The target is a DUF5678 domain-containing protein from Paenibacillaceae: MSDLRWNEVQERFPNEWVVFEATKAYSKEGQRYIEEMTVIDVFEDSSKALKRYSELHQQAPHREYCFFHTSRPEVVARERYMGIRGPR

The starting binder is a 124-residue nanobody: QVQLVESGGGLVQAGGSLRLSCAASGFTFSSYTMAWFRRAPGKEREFVAAIRTGGSLTYYTDSVKGRFTISRDHAKNTVSLQMNSLRPEDTAVYYCARRNEGGGLFSPEAYKYWGQGTRVTVSA

Structure prediction before any mutation:
């Protein structure tokens, strides 16, 4: 799928848990700001999205996979060492 | 008891149109997101389009957006795929599928029930 910005993801996939790979992102003051992403899949169920994320992360831990619900206004994550906990 | 039966496949020249239909029975049709997948020769099944229960929210893979239209008819228990501006790379067996509750939209593993498929061949 094409690279999208979060507002485009929200418009295309309303009320979905979205698993994606960050394709354009930067860090500022301990937080990771994701500007563009490639959608991998969408889910109605957060536990199914978490499972998909975990599989991707296990296979390629250096790739920047995330998942968020499209009700979130922004995709910002903590970048610290403790941020190796699952997203959300 | 769940059945999905596709129809409407065939041979068509590039630039042409086809309309696929999927007749659904054995479940509460209006309660499920429905999808079309396709399998080109030598390839894995890939997501084409999906339509949510309400019928107004639709999803498309990038390569078919603007050319294909998914729709559903709750009175007839059918899902349709209108395919316009067909290209040789659209050549595949097309499958109708019902999404599992809570499962992924794009992943074939999230779909428990599948039709037997209808073949679409697009000649140059």
């Amino acid at each position: 799928m094409s690279d999208l910005r979060w507002n485009e993801v929200q418009e295309r996939f309303p009320n979905e848990w979205v698993v994606f790979e960050a394709t354009k992102a930067y860090s500022k003051e301990g937080q990771r700001y994701i500007e563009e992403m490639t959608v991998i899949d969408v889910f109605e169920d957060s536990s199914k999205a978490l499972k998909r994320y975990s599989e991707l992360h296990q296979q390629a831990p250096h790739r920047e996979y995330c998942f968020f619900h499209t009700s979130r206004p922004e995709v910002v994550a903590r970048e610290r060492y403790m941020g190796i906990r699952g997203p959300r | 008891q769940v059945q999905l039966v596709e129809s409407g496949g065939g041979l068509v020249q590039a630039g042409g149109s086809l309309r696929l239909s999927c007749a659904a029975s054995g479940f509460t049709f209006s309660s499920y997101t429905m999808a079309w997948f396709r399998r080109a020769p030598g390839k894995e099944r890939e997501f084409v389009a999906a339509i949510r229960t309400g019928g107004s929210l639709t999803y498309y893979t990038d390569s078919v957006k603007g050319r294909f239209t998914i729709s559903r008819d709750h009175a007839k228990n059918t899902v349709s795929l209108q395919m316009n501006s067909l290209r040789p790379e659209d050549t595949a067996v097309y499958y109708c599928a019902r999404r599992n509750e809570g499962g992924g939209l794009f992943s074939p593993e999230a779909y428990k029930y599948w039709g037997q498929g209808t073949r679409v061949t697009v000649s140059a």

The site centres on a target strand, Val39 to Phe43, and the acidic loop residues Glu44 and Asp45 that follow it. Alongside lie target Glu11 to Glu16 and the helical residues Lys48 and Arg52. At the start, the binder's CDR3 lies against the strand, while its CDR2 covers target Arg12, Phe13, Pro14 and Glu16. Numbering is sequential along each chain and follows no antibody scheme. Every structure and outcome here is a computed prediction rather than a measurement.

The first trial is F106E, and the predicted call is far worse. In the starting design, CDR3 Phe106 rests against target Met1, Phe13, Ile40 and Asp41, with its backbone hydrogen-bonded to Asp41. The glutamate variant cannot be placed reliably. An acid is probably a poor fit for a largely nonpolar patch with an aspartate at its edge.

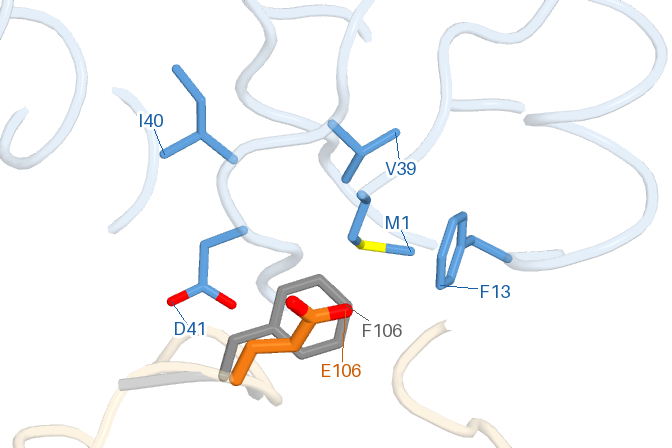
F106E laid onto the earlier design's pose, with the old side chain gray, the new one orange, and target Met1, Phe13, Val39, Ile40 and Asp41 blue. Each close-up shows one of several predicted models, with close polar atoms joined by dashes; the text counts only contacts that most of the models share.

The binder next takes G103I, and the modelled outcome for binding is a decline. Gly103, in CDR3, only grazes target Val42, Phe43, Glu44 and Lys48. With isoleucine there is no trustworthy pose to inspect, so crowding against the strand is only a guess.

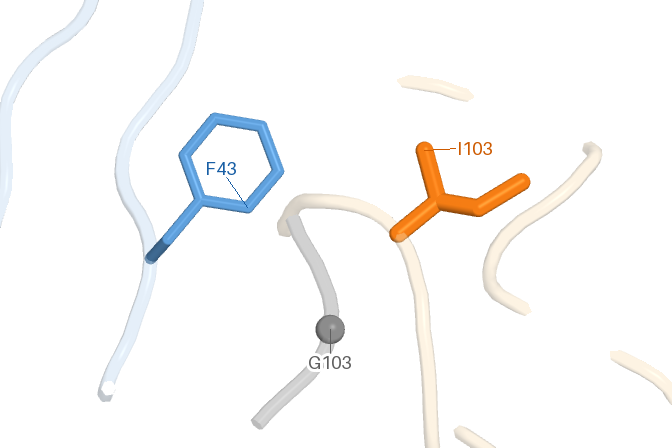
G103I, shown with target Phe43.

For G102Y, the model expects binding to fall. The CDR3 glycine brushes target Phe43, Glu44, Asp45 and Lys48, whereas tyrosine brushes only Lys48. Binder Tyr59 and Phe106 gain some packing, but binder Arg99 loses its hydrogen bond to the target Val42 backbone and its packing against Glu44. The bulky ring may shift the loop without finding a partner of its own.

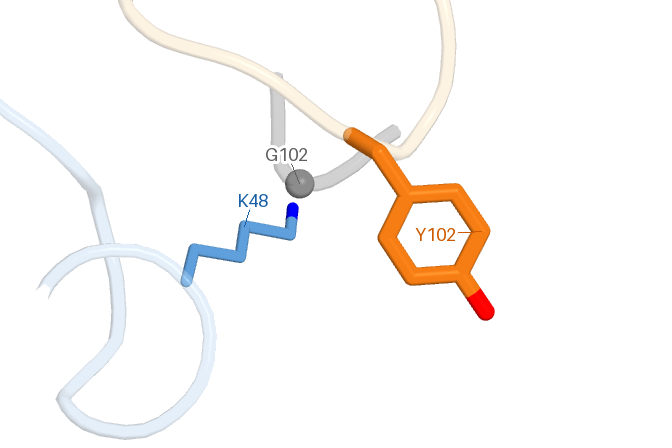
G102Y near target Lys48, with the old binder laid onto the new pose.

Basically, L57P pushes predicted binding upward. At this CDR2 position, leucine and proline both sit against target Pro14. Elsewhere, binder Asp62 and Phe106 lose their packing with target Met1 and Ile40, respectively, so the contacts do not explain the gain. The Pro57 variant becomes the incumbent, the design that the next trial builds on.

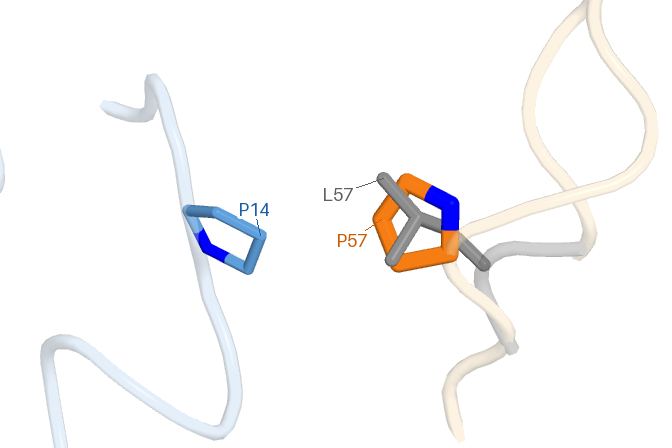
L57P, shown with target Pro14.

Judged against the incumbent, A110Y confers improved binding in the prediction. Ala110, in CDR3, has no consistent contact, while tyrosine reaches target Phe43. That aromatic pairing plausibly outweighs two apparent costs: binder Glu109 comes near the like-charged target Glu55, and binder Leu105 loses its main-chain hydrogen bond with target Val42. Tyr110 is carried forward with Pro57.

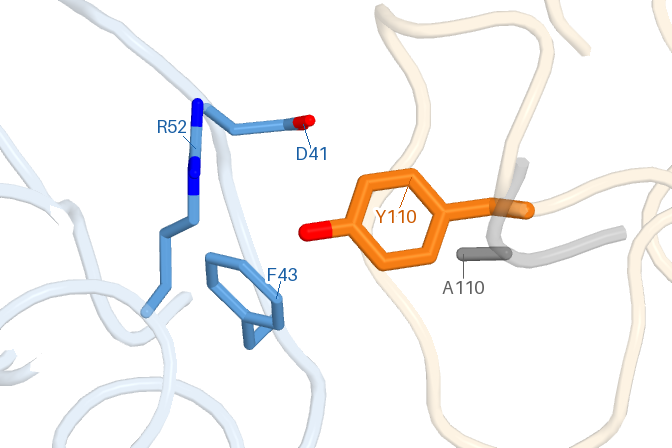
A110Y, shown with target Asp41, Phe43 and Arg52.

Looking at F106H, the predicted call is that it reduces binding. Histidine keeps the packing against target Phe13 and Asp41 and adds a hydrogen bond to Asp41, but it loses the target Val42 contact that phenylalanine makes in the incumbent. Polar contacts around target Glu16 and Glu44 also rearrange. The added bond seems not to repay the loss of nonpolar surface.

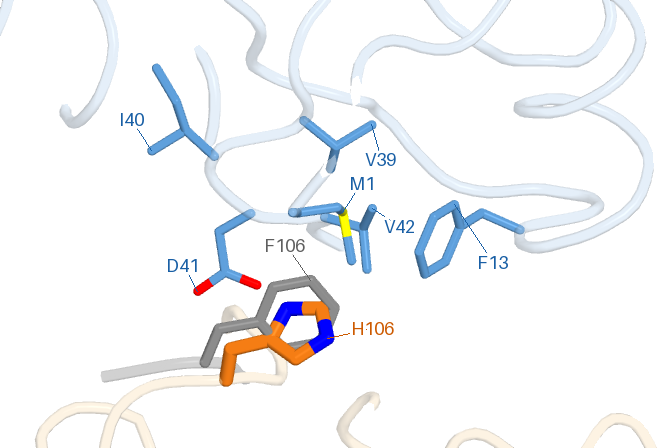
F106H among target Met1, Phe13 and Val39 to Val42.

For G103S, the computed call is far worse. Glycine lightly touches target Val42, Phe43 and Glu44, and serine only the first two. The approach of binder Glu109 to target Glu55 disappears, which should if anything help. These contacts hardly account for so large a drop; perhaps the loop needs a backbone conformation that glycine adopts most easily.

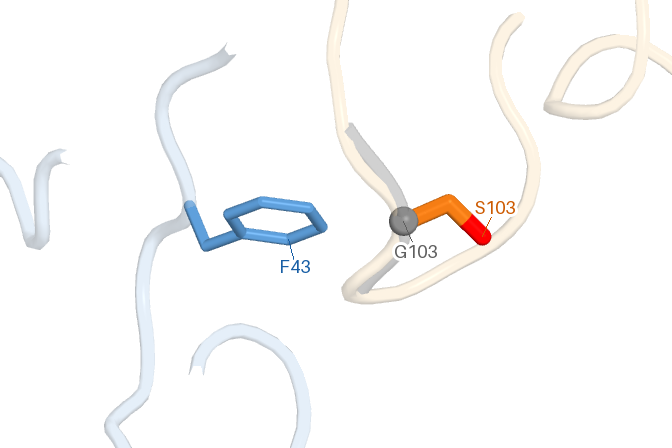
G103S, shown with target Phe43.

The binder is given F106N, and the predicted outcome for binding is a steep decline. Asparagine hydrogen-bonds to the target Ile40 backbone and stays against Asp41, but gives up Phe13 and Val42. Although binder Arg52 and Arg99 gain polar contacts, binder Tyr60 and Asp62 lose hydrogen bonds to target Arg12 and Ser2. A small amide apparently cannot cover the hydrophobic surface that the ring does.

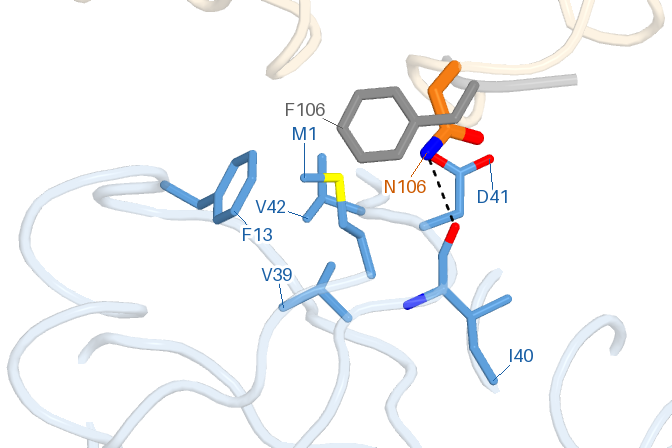
F106N among target Met1, Phe13 and Val39 to Val42.

For G104V, the model expects binding to fall sharply. Gly104 in CDR3 skims target Asp41, Val42 and Phe43, and the valine variant yields no dependable pose. The loop may pass too close to the strand here to admit a branched side chain.

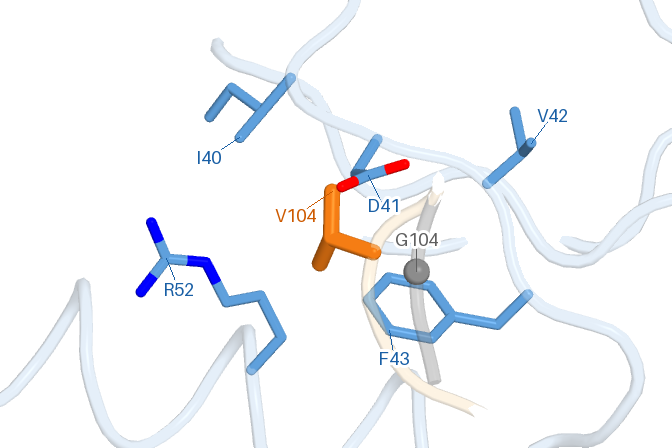
G104V laid onto the earlier design's pose, with target Ile40 to Phe43 and Arg52.

In short, F106I pushes modelled binding far downward. Isoleucine still meets target Phe13 and Asp41 but misses Val42, and binder Tyr60 and Asp62 again lose their hydrogen bonds. Binder Leu105 picks up target Phe13 and regains its main-chain bond with Val42, without rescuing the design. Hydrophobicity alone thus seems insufficient, since a β-branched side chain has a very different shape from a flat ring.

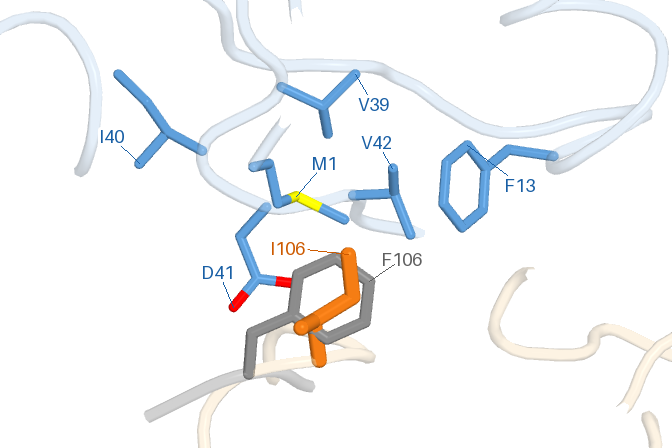
F106I among target Met1, Phe13 and Val39 to Val42.

Set against the incumbent, F106M confers diminished predicted binding. Methionine retains the contacts with target Phe13 and Asp41 and loses Val42, with no changes elsewhere. Its length and flexibility may let it imitate the ring better than isoleucine does, which would fit the smaller penalty.

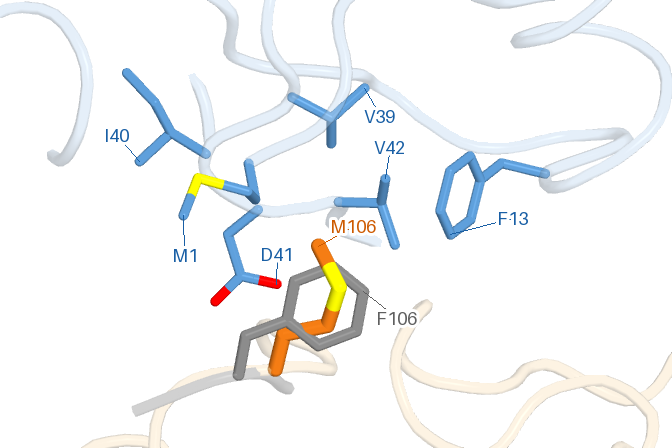
F106M among target Met1, Phe13 and Val39 to Val42.

Turning to G103V, the prediction is that it greatly reduces binding. Of glycine's light contacts with target Val42, Phe43 and Glu44, valine keeps only Phe43, and binder Tyr110 loses its packing against that same ring. Polar and nonpolar replacements have both cost something at position 103, which suggests that having a side chain at all is the trouble.

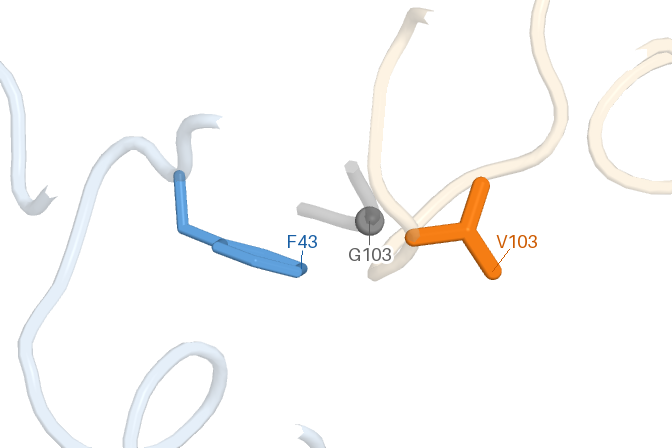
G103V, shown with target Phe43.

On L105R, the predicted call is far worse. Leu105, in CDR3, lies against target Val42 and hydrogen-bonds to Asp41 through its backbone. Arginine keeps both, restores the main-chain bond with Val42 and adds salt bridges to target Glu16 and Glu44, so the contacts alone would suggest a gain. One possibility is that it crowds acids already served by binder Arg52 and Arg99, and Arg52 does lose its packing against target Glu44.

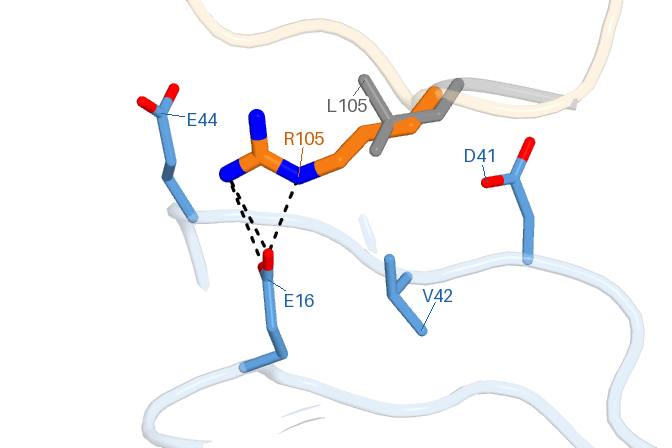
L105R, shown with target Glu16, Asp41, Val42 and Glu44.

The edit G102P is made, and the computed outcome for binding is essentially no change. Proline keeps glycine's glancing contacts with target Glu44 and Lys48 and drops the one with Phe43. Position 102 seems to accept a compact residue more readily than the large tyrosine tried earlier. The incumbent keeps Gly102.

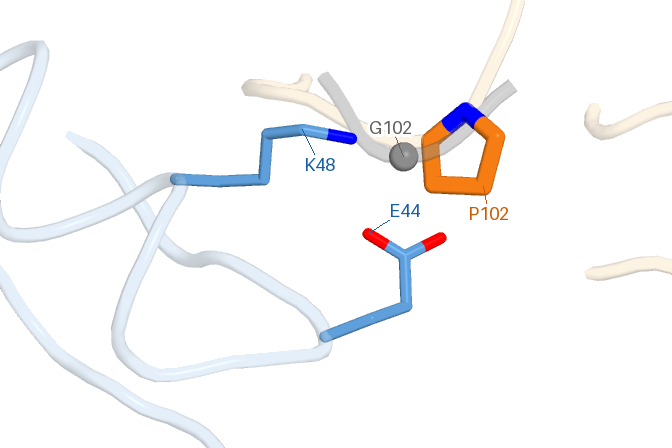
G102P, shown with target Glu44 and Lys48.

With L105F, binding is expected to fall. Phenylalanine makes the same contacts with target Asp41 and Val42 as leucine, while binder Tyr60 loses its backbone hydrogen bond to target Arg12. Taken with the arginine result, this hints that side chains larger than leucine disturb how the binder seats.

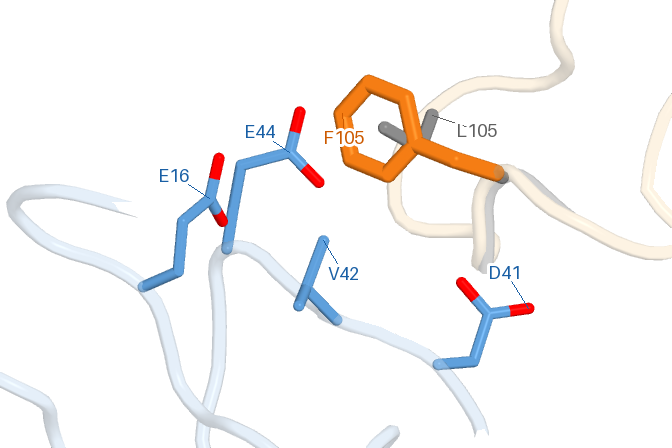
L105F, shown with target Glu16, Asp41, Val42 and Glu44.

Put simply, P57F pushes predicted binding upward. In the incumbent, Pro57 has only a light touch on target Pro14 and Glu16, whereas phenylalanine packs against Pro14, and aromatic rings often pair well with proline. Binder Arg52 and Tyr59 trade contacts with target Glu44 and Glu16 for hydrogen bonds to the backbones of Pro14 and Arg12, and binder Arg99 regains a salt bridge to target Glu16. Either the ring or this resettling could supply the gain. Phe57 joins Tyr110 in the incumbent.

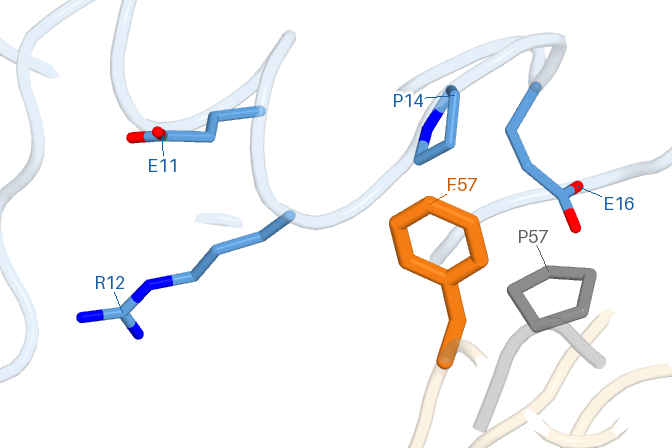
P57F, shown with target Glu11, Arg12, Pro14 and Glu16.

Judged against the incumbent, S107G confers no appreciable change in modelled binding. Ser107, in CDR3, hydrogen-bonds to target Asp41 in the starting design, but by now it merely brushes that residue, as does glycine. The hydroxyl appears dispensable in this setting, and the incumbent stays as it is.

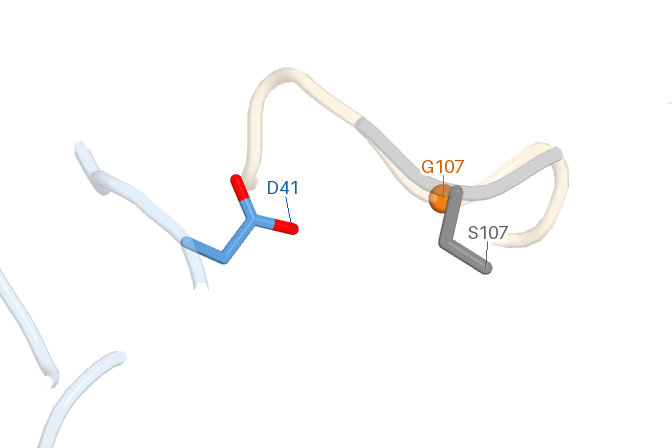
S107G, shown with target Asp41.

The best design overall differs from the start by L57F and A110Y, and is predicted to bind far better, with a confidently modelled interface: QVQLVESGGGLVQAGGSLRLSCAASGFTFSSYTMAWFRRAPGKEREFVAAIRTGGSFTYYTDSVKGRFTISRDHAKNTVSLQMNSLRPEDTAVYYCARRNEGGGLFSPEYYKYWGQGTRVTVSA

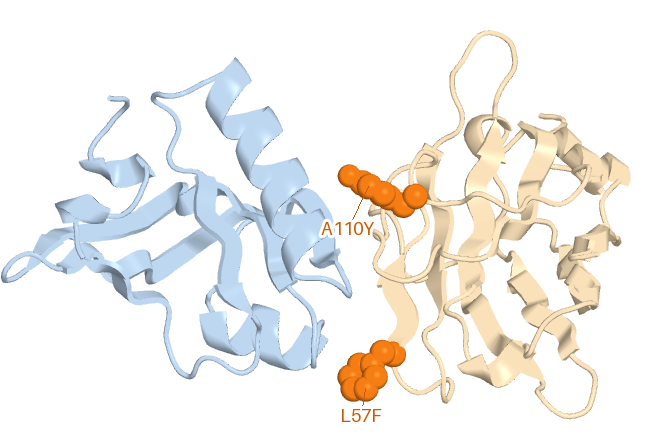
The whole final complex, with the target pale blue, the binder pale orange, and the side chains changed by L57F and A110Y as orange spheres.

Against this target, the predictions favor a CDR3 whose backbone hydrogen-bonds along the strand and beyond: binder positions 105 and 106 to target Asp41 and Val42, and positions 101 and 102 to target Glu44, Asp45 and Lys48. They also favor aromatic side chains on the nonpolar patches, with binder Phe106 on target Phe13, binder Tyr110 on target Phe43 and binder Phe57 on target Pro14. Leucine is the preferred residue at 105, against target Val42. Binder Arg52 and Arg99 supply the positive charge facing target Glu16 and Glu44, though no trial tests them directly.

The predictions disfavor replacing binder Gly103 or Gly104, however slight their contacts look. They also penalize tyrosine at 102, arginine or phenylalanine at 105, and every substitute tried at 106, especially the acidic, small polar and β-branched ones. Proline at 102 and glycine at 107 are tolerated without benefit. Extra hydrogen bonds and salt bridges do not rescue edits in the middle of CDR3, so the favored approach is to preserve binder Gly103 to Phe106 and place aromatic rings at 57 and 110.